# Side-chain changes in a minibinder against a Burkholderia protein

The target was a tyrosinase copper-binding domain-containing protein from Burkholderia, possibly a single domain of it.

Target sequence: MPAEILDPLFIRYHLALDFLRAGSTDASHVVTLAEVLIVSCALSDLGSGDLSPEGVAAIEGALLECHENGTRTGSWVLSGEGYGVLCALLELHESQLRAAPLHLVMKANKELLRRQCSAPHCAIGKAA

Starting binder sequence: SEAEKAHEAALEKELPAGERVFRASLQFLPDNGITSGNAIASVRFKFLMFLVKIWKKRRWGRQ

The predicted pose of the binder on its target:
């Protein structure tokens, strides 16, 4: 994808990560990074980049811990280790988007939507 | 279905498409009206983490 498209994306992603580093009362930042993770998974499925089981588990752990702390205390904050793990996620995601043509990114998103609509236990999505 | 096609076409023009498509699909979740944006975000977060778990099972689980 062209740099003109990527630069606004990564400004937004880095802002979300910075808010979580400092601690935020806004849960939307951890949602933004969870969205990055699932898109990275989908792009890996289409051959753009690669994710290890250990890498995904570390990212999941950081996001879940951040969200648990936020719901308990009102402050969504990453540990130093969690911050480092999510920095690595953003590096991977940038490399995936640079390598992937736009139509591949759109294909990944359509497939994620299709799976979301067809999942028999997608109760949260069905609630709407 | 014409409304669905028009919605899909609009999403395909916008970048970053992946994030926008996920957020658009989640906009149909119930809004409790009395909860903060954090309550909506929490529902979205749990759903995204559920999608990651399904992805992991399909990718590295036995098929």
């Amino acid at each position: 994808m062209p740099a003109e498209i990527l630069d606004p994306l990564f400004i937004r992603y880095h802002l979300a990560l910075d808010f979580l580093r400092a601690g935020s009362t806004d849960a939307s930042h951890v949602v933004t990074l969870a969205e990055v993770l699932i898109v990275s998974c989908a792009l890996s499925d289409l051959g753009s980049g690669d994710l290890s089981p250990e890498g995904v588990a570390a990212i999941e752990g950081a996001l879940l811990e951040c969200h648990e702390n936020g719901t308990r205390t009102g402050s969504w904050v990453l540990s130093g280790e969690g911050y480092g793990v999510l920095c690595a996620l953003l590096e991977l995601h940038e490399s995936q988007l640079r390598a992937a043509p736009l139509h591949l990114v759109m294909k990944a998103n359509k497939e994620l939507l299709r799976r979301q609509c067809s999942a028999p236990h997608c109760a949260i999505g069905k609630a709407a | 279905s014409e409304a669905e096609k028009a919605h899909e076409a609009a999403l395909e023009k916008e970048l970053p498409a992946g994030e926008r498509v996920f957020r658009a699909s989640l906009q149909f979740l119930p809004d409790n009206g009395i909860t903060s944006g954090n309550a909506i975000a929490s529902v979205r977060f749990k759903f995204l983490m559920f999608l990651v778990k399904i992805w992991k099972k399909r990718r590295w689980g036995r098929q």

All structures and binding outcomes here were predicted by computer rather than measured.

## Candidate 1: E19N+W55Y+R59N

In the starting binder, Trp55 on helix 2 lay against the target's Cys41 and Asp45, and its neighbour Arg59 formed a salt bridge with that aspartate. Glu19, on binder helix 1, had no stable partner. Bearing these substitutions, the binder was predicted to bind less strongly.

The new Tyr55 hydrogen-bonded to target Arg115 and Asn19 reached target Ile5, but Asn59 only grazed the aspartate and the binder moved. The added contacts may not have repaid the lost charge pair. The starting design remained the incumbent.

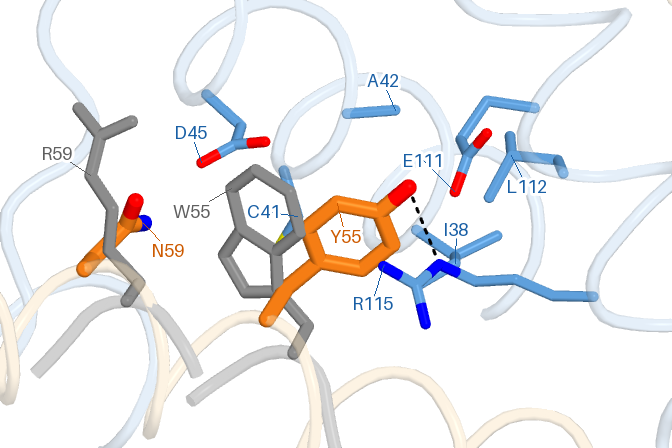
W55Y+R59N beside target Cys41, Asp45 and Arg115, with old side chains gray, new ones orange and target residues blue. In every panel, a dashed line is a polar contact in that particular model; some don't hold up in repeat predictions, and the text doesn't count them.

## Candidate 2: E19Y+M49W

The binder's Met49 rested on target Glu60, Leu63 and Leu64, while its Glu19 was unengaged. Introducing the two aromatics gave a steep decline in predicted binding.

No reliable placement of the binder emerged, so contacts could not explain the result. Possibly a rigid indole did not fit where flexible methionine had.

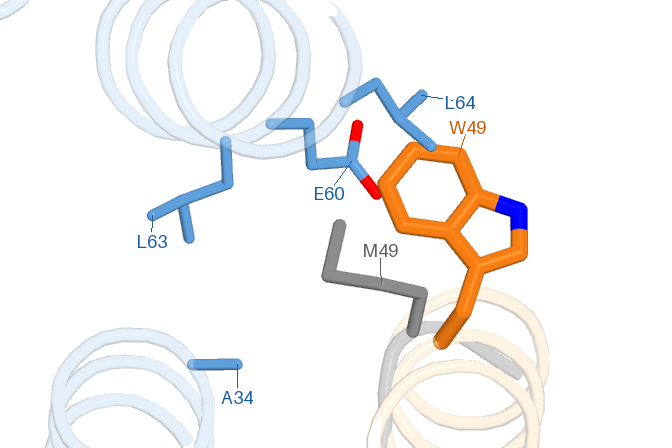
M49W with target Ala34, Glu60, Leu63 and Leu64.

## Candidate 3: K46L+L48I

On binder helix 2, Lys46 had no lasting contact, and Leu48 touched target Ala34 and Glu35. The prediction read: probably a better binder.

In a shifted pose, Ile48 kept both partners and added target Ile38, while Leu46 brushed target His67. The binder's Phe22 and Phe47 gained target Gln116 and Arg115, respectively. A snugger nonpolar fit may have helped, though neither change could be credited alone. Both were carried forward in the new incumbent.

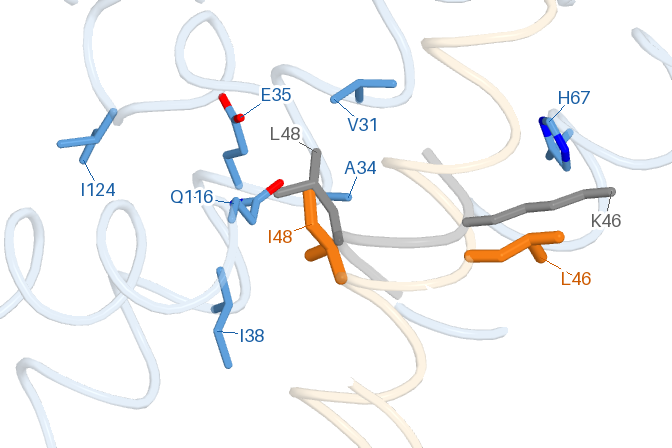
K46L+L48I with target Ala34, Glu35, Ile38 and His67.

## Candidate 4: R44K+I48L

The binder's Arg44 lay on target Val31 and paired with target Glu35; its Ile48 touched target Ala34, Glu35 and Ile38. With R44K+I48L, the modelled association seemed to hold.

Lys44 lost the salt bridge, but the restored leucine kept isoleucine's partners and added target Val31 and Gln116, perhaps compensating. The incumbent stayed.

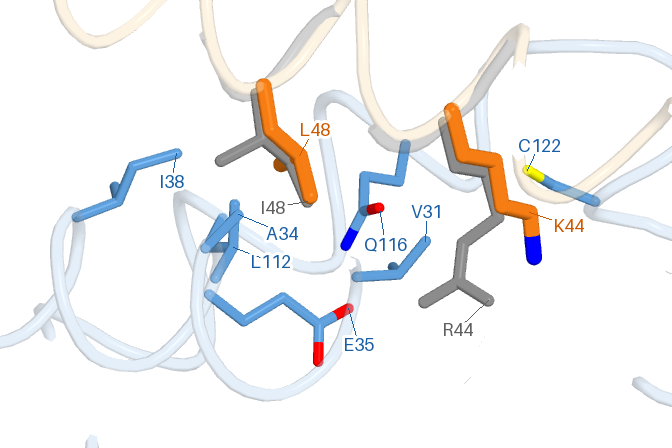
R44K+I48L with target Val31, Glu35, Ile38 and Gln116.

## Candidate 5: I48L+R59K

The same reversion came with a change at binder Arg59, which hydrogen-bonded to target Ser44 and paired with target Asp45. Bearing both substitutions, the binder was expected to bind less strongly.

Lys59 kept the salt bridge without the hydrogen bond, Leu48 lost target Ile38, and the pose changed. Lysine preserves charge but lacks arginine's broad array of hydrogen-bond donors, which may have mattered here.

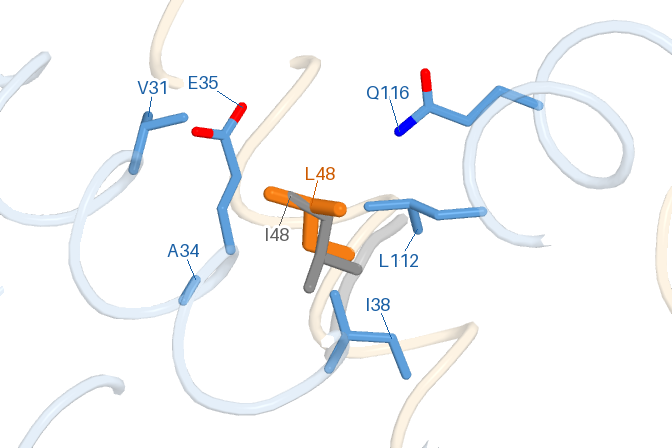
I48L with target Ala34, Glu35 and Ile38.

## Candidate 6: N38Y+K56H

Binder Asn38 hydrogen-bonded to the target backbone at Thr25 and Ala27 and leaned on target Trp76. Binder Lys56 touched target Val56 and paired with target Glu60. Introducing these changes brought a large drop in computed binding.

Tyr38 retained only the tryptophan contact, and His56 merely skimmed target Pro53 and Val56. Polar anchors vanished at both ends of helix 2, and either loss could have been responsible.

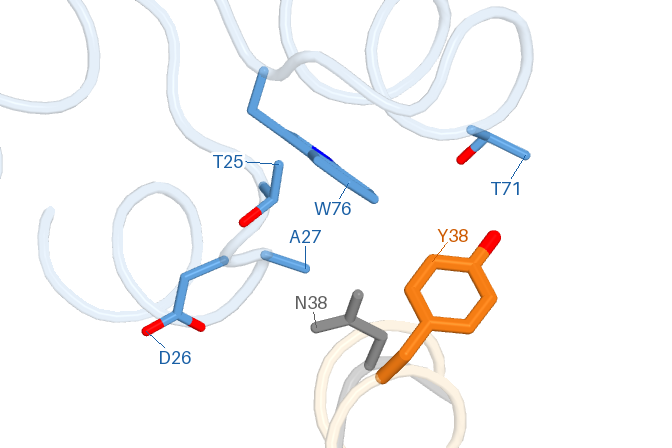
N38Y with target Thr25, Ala27 and Trp76.

## Candidate 7: L26K+A41I

The binder's Leu26 touched target Ser118, and its Ala41 sat against target Ala27. The computed verdict: probably a much worse binder.

Lys26 found no regular partner. Ile41 added target Ser28, but the binder shifted and its Asn38 lost hold of target Ala27. A branched side chain may have pried open a place where the helix needed a close approach.

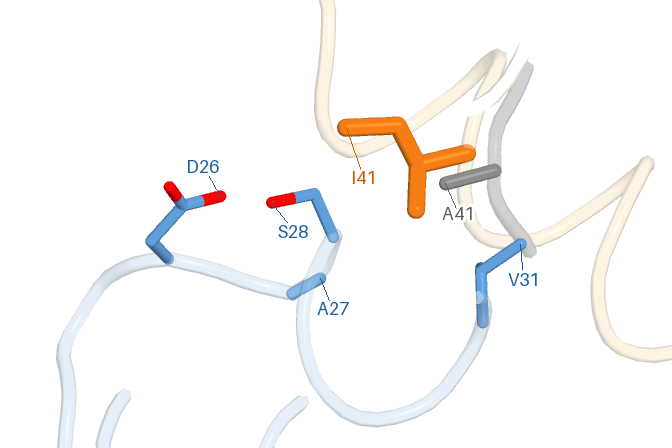
A41I with target Ala27, Ser28 and Val31.

## Candidate 8: R23H+I48Q+K56L

Binder Arg23 only brushed the region around target Arg115. Binder Ile48 lay on target Ala34, Glu35 and Ile38, and binder Lys56 paired with target Glu60. With these changes, the predicted association seemed to deteriorate.

Gln48 hydrogen-bonded to target Glu35 and the backbone of target Val31, while His23 grazed target Pro120. However, Leu56 could form no salt bridge, and binder Arg44 lost its own as the pose moved. Those losses plausibly outweighed the new bonds.

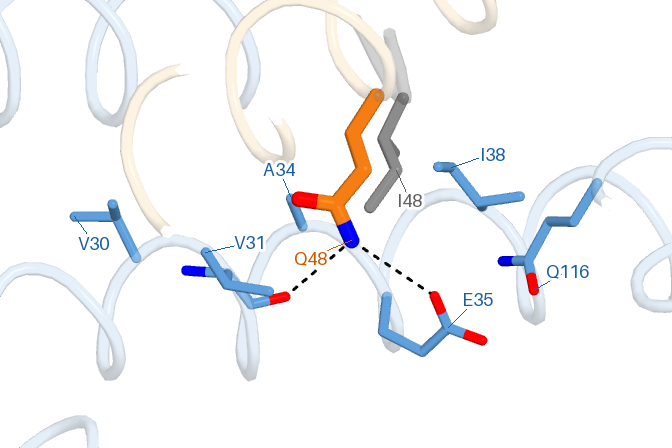
I48Q with target Val31, Ala34, Glu35 and Ile38.

## Candidate 9: F45T+L51V

Binder Phe45 spanned target Val30, Ala34, Leu63, Leu64 and His67, while binder Leu51 met target Ile38 and Arg115. Bearing the smaller residues, the binder was predicted to bind far less strongly.

Thr45 reached only target Val30 and His67, and Val51 only target Ile38. Leaving the ring's largely hydrophobic pocket unfilled was a likely cost, although the shortening at binder position 51 could have contributed.

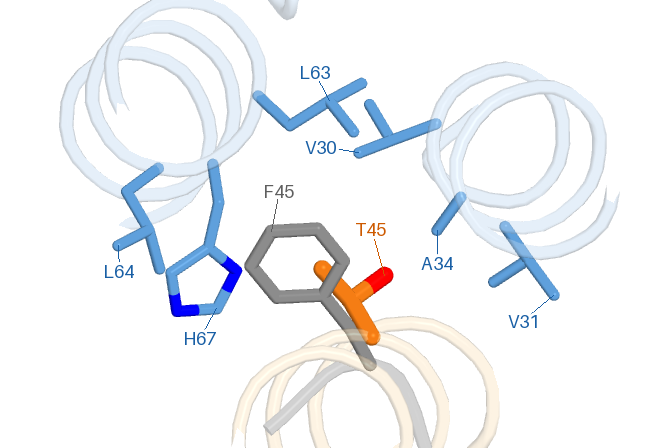
F45T with target Val30, Ala34, Leu63, Leu64 and His67.

## Candidate 10: V52A+R59V

Binder Val52 nestled against target Leu37, Ile38 and Glu60, and binder Arg59 engaged target Ser44 and Asp45. Introducing V52A+R59V produced a sharp fall in predicted binding.

The complex was too uncertain for its contacts to be read. Removing nonpolar bulk and a salt bridge together may have left this end of the helix poorly held.

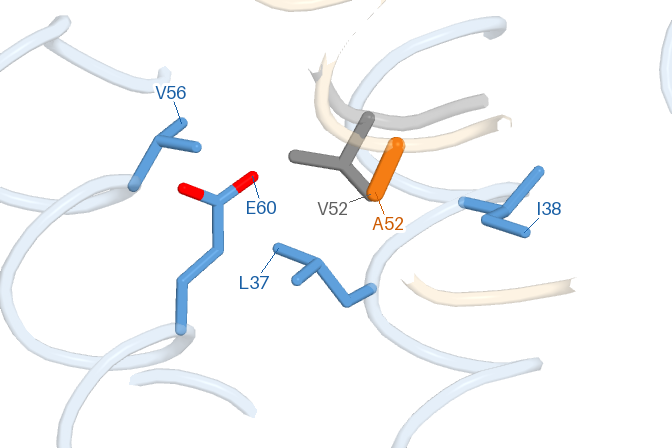
V52A with target Leu37, Ile38, Val56 and Glu60.

## Candidate 11: R44E+K56L

The binder's Arg44 and Lys56 formed salt bridges with target Glu35 and Glu60, respectively. The prediction for replacing both: probably a worse binder.

Glu44 put negative charge beside target Glu35, and Leu56 settled on target Pro53, Val56 and Ala57. Binder Lys53 took over the pairing with target Glu60, but binder Trp60 slipped off target Leu51 and Ser52. Repulsion and the altered seating probably both counted.

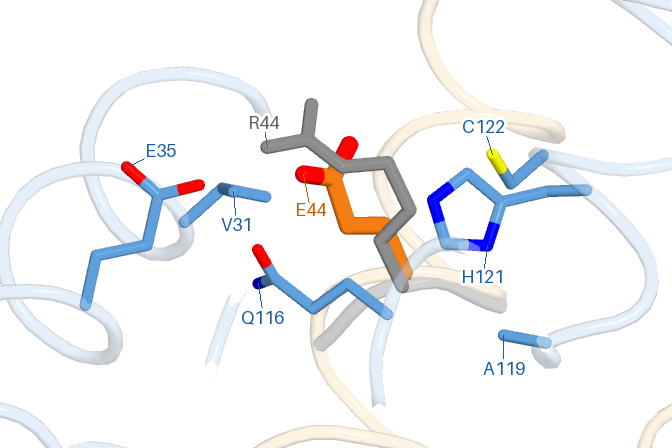
R44E with target Val31, Glu35 and Gln116.

## Candidate 12: R23N+R44G

Binder Arg23 made only glancing contacts, whereas binder Arg44 engaged target Val31 and Glu35. With both arginines replaced, the modelled association seemed to weaken.

Neither new residue kept a consistent contact, and binder Phe22 left target Gln116. Glycine removes the side chain and also tends to loosen helices, so either effect may have contributed.

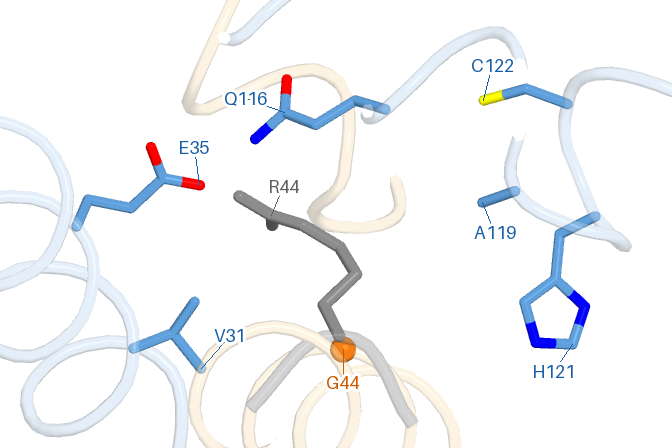
R44G with target Val31, Glu35 and Gln116.

## Candidate 13: P16K+D31E+M49L

Pro16 and Asp31, on binder helix 1, had no settled target partners; binder Met49 touched target Glu60 and Leu64. Bearing these substitutions, the binder was predicted to bind more strongly.

Lys16 and Glu31 stayed unengaged, and Leu49 only grazed target Leu64, though binder Arg59 gained a salt bridge to target Asp50. The local contacts did not explain the gain; removing a proline may have steadied helix 1. All three changes joined the incumbent.

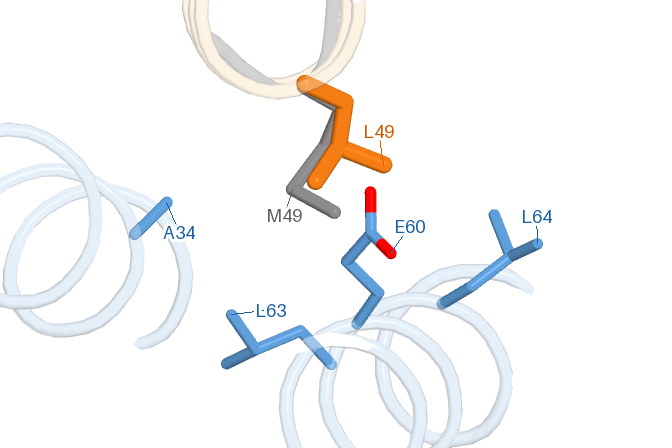
M49L with target Glu60, Leu63 and Leu64.

## Candidate 14: K5E+R20E+I48L

Binder Lys5 and Arg20 had no persistent contacts, and binder Ile48 still met target Ala34, Glu35 and Ile38. Introducing these changes gave no clear shift in predicted binding.

Both new glutamates remained unpaired with the target, and Leu48 added target Val31. Together with candidate 4, this suggested that leucine could serve about as well as isoleucine. The incumbent was retained.

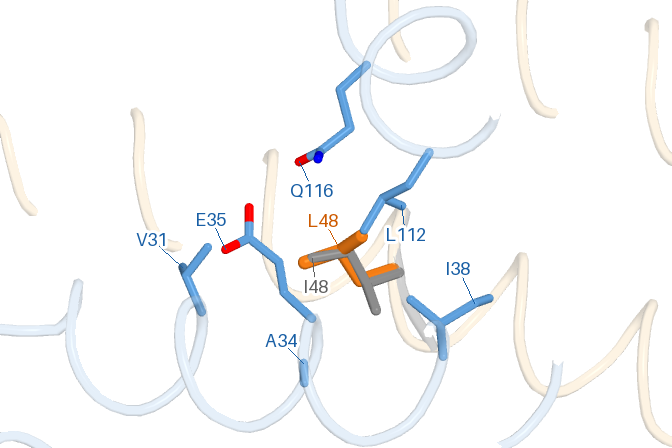
I48L with target Val31, Ala34, Glu35 and Ile38.

## Candidate 15: L15F+A41I

Binder Leu15 rested on target Arg115, and binder Ala41 on target Ala27. The computed reading: probably a far worse binder.

Phe15 kept its partner and Ile41 again reached target Ser28, but binder Glu19 lost a salt bridge to target Arg115, which now lay near the like-charged binder Arg58. Both candidates carrying A41I fared badly, casting suspicion on bulk there without isolating it.

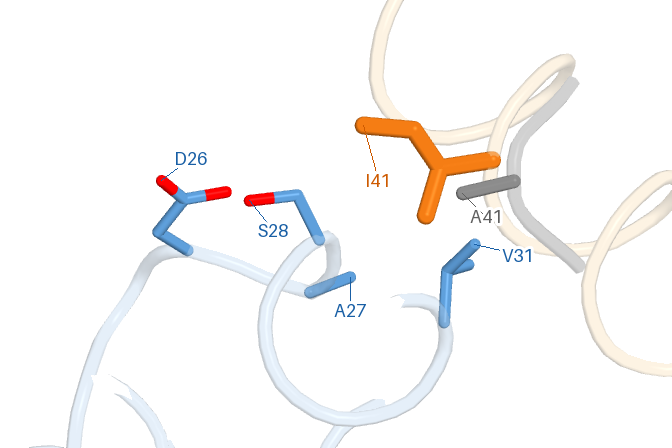
A41I with target Asp26, Ala27 and Ser28.

## Candidate 16: F22S+V52L

Binder Phe22 lay against target Gln116, and binder Val52 against target Leu37, Ile38 and Glu60. With F22S+V52L, the predicted association seemed to deteriorate greatly.

Ser22 lost contact. Leu52 added target Val56, but binder Lys56 no longer lay against target Glu60, nor binder Trp60 against target Leu51. The missing ring, crowding by leucine, or both could have been responsible.

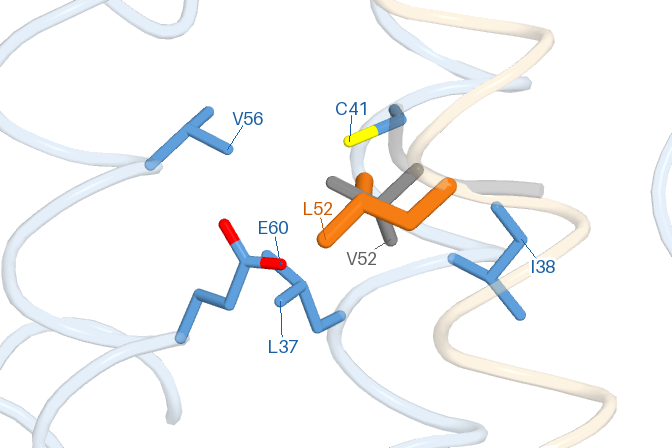
V52L with target Leu37, Ile38, Val56 and Glu60.

## The final design and what the target wants

The best design was candidate 13, carrying P16K+D31E+K46L+L48I+M49L. It was predicted to bind far better than the start, with a confidently modelled interface.

Final sequence: SEAEKAHEAALEKELKAGERVFRASLQFLPENGITSGNAIASVRFLFILFLVKIWKKRRWGRQ

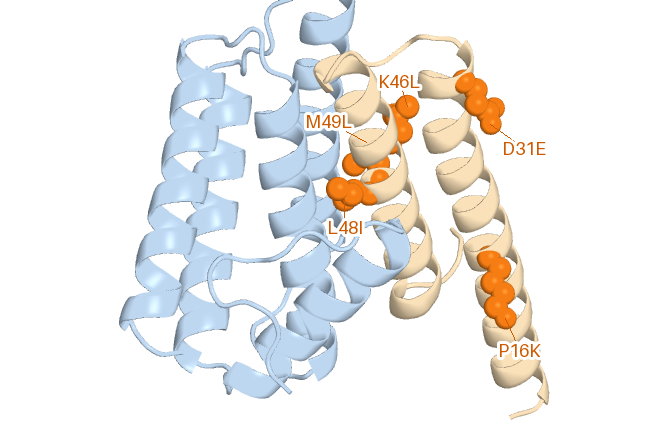
The final complex, with the target pale blue, the binder pale orange and side chains that differ from the start as orange spheres.

The predictions favored a binder whose second helix laid a closely fitted nonpolar face on the target. That face comprised a small Ala41, an aromatic Phe45, isoleucine or leucine at 48, and Leu51 and Val52 around target Ile38. Further along, binder Trp55 covered target Cys41 and Asp45, and binder Trp60 lay beside target Pro53.

They also favored polar anchors around this face: binder Asn38 on the target backbone, binder Ser42 on target His67, and positive side chains at binder positions 44, 56 and 59 near the target's acids, preferably arginine at 59. Binder helix 1, without its proline, contributed Leu15, Glu19 and Phe22 against target Arg115 and Gln116.

Because changes always came in groups, the warnings remain inferences. The predictions disfavored designs with added bulk at binder positions 38, 41 or 49, a small residue at 22 or 45, a smaller or larger one at 52, or loss of positive charge at 44, 56 or 59.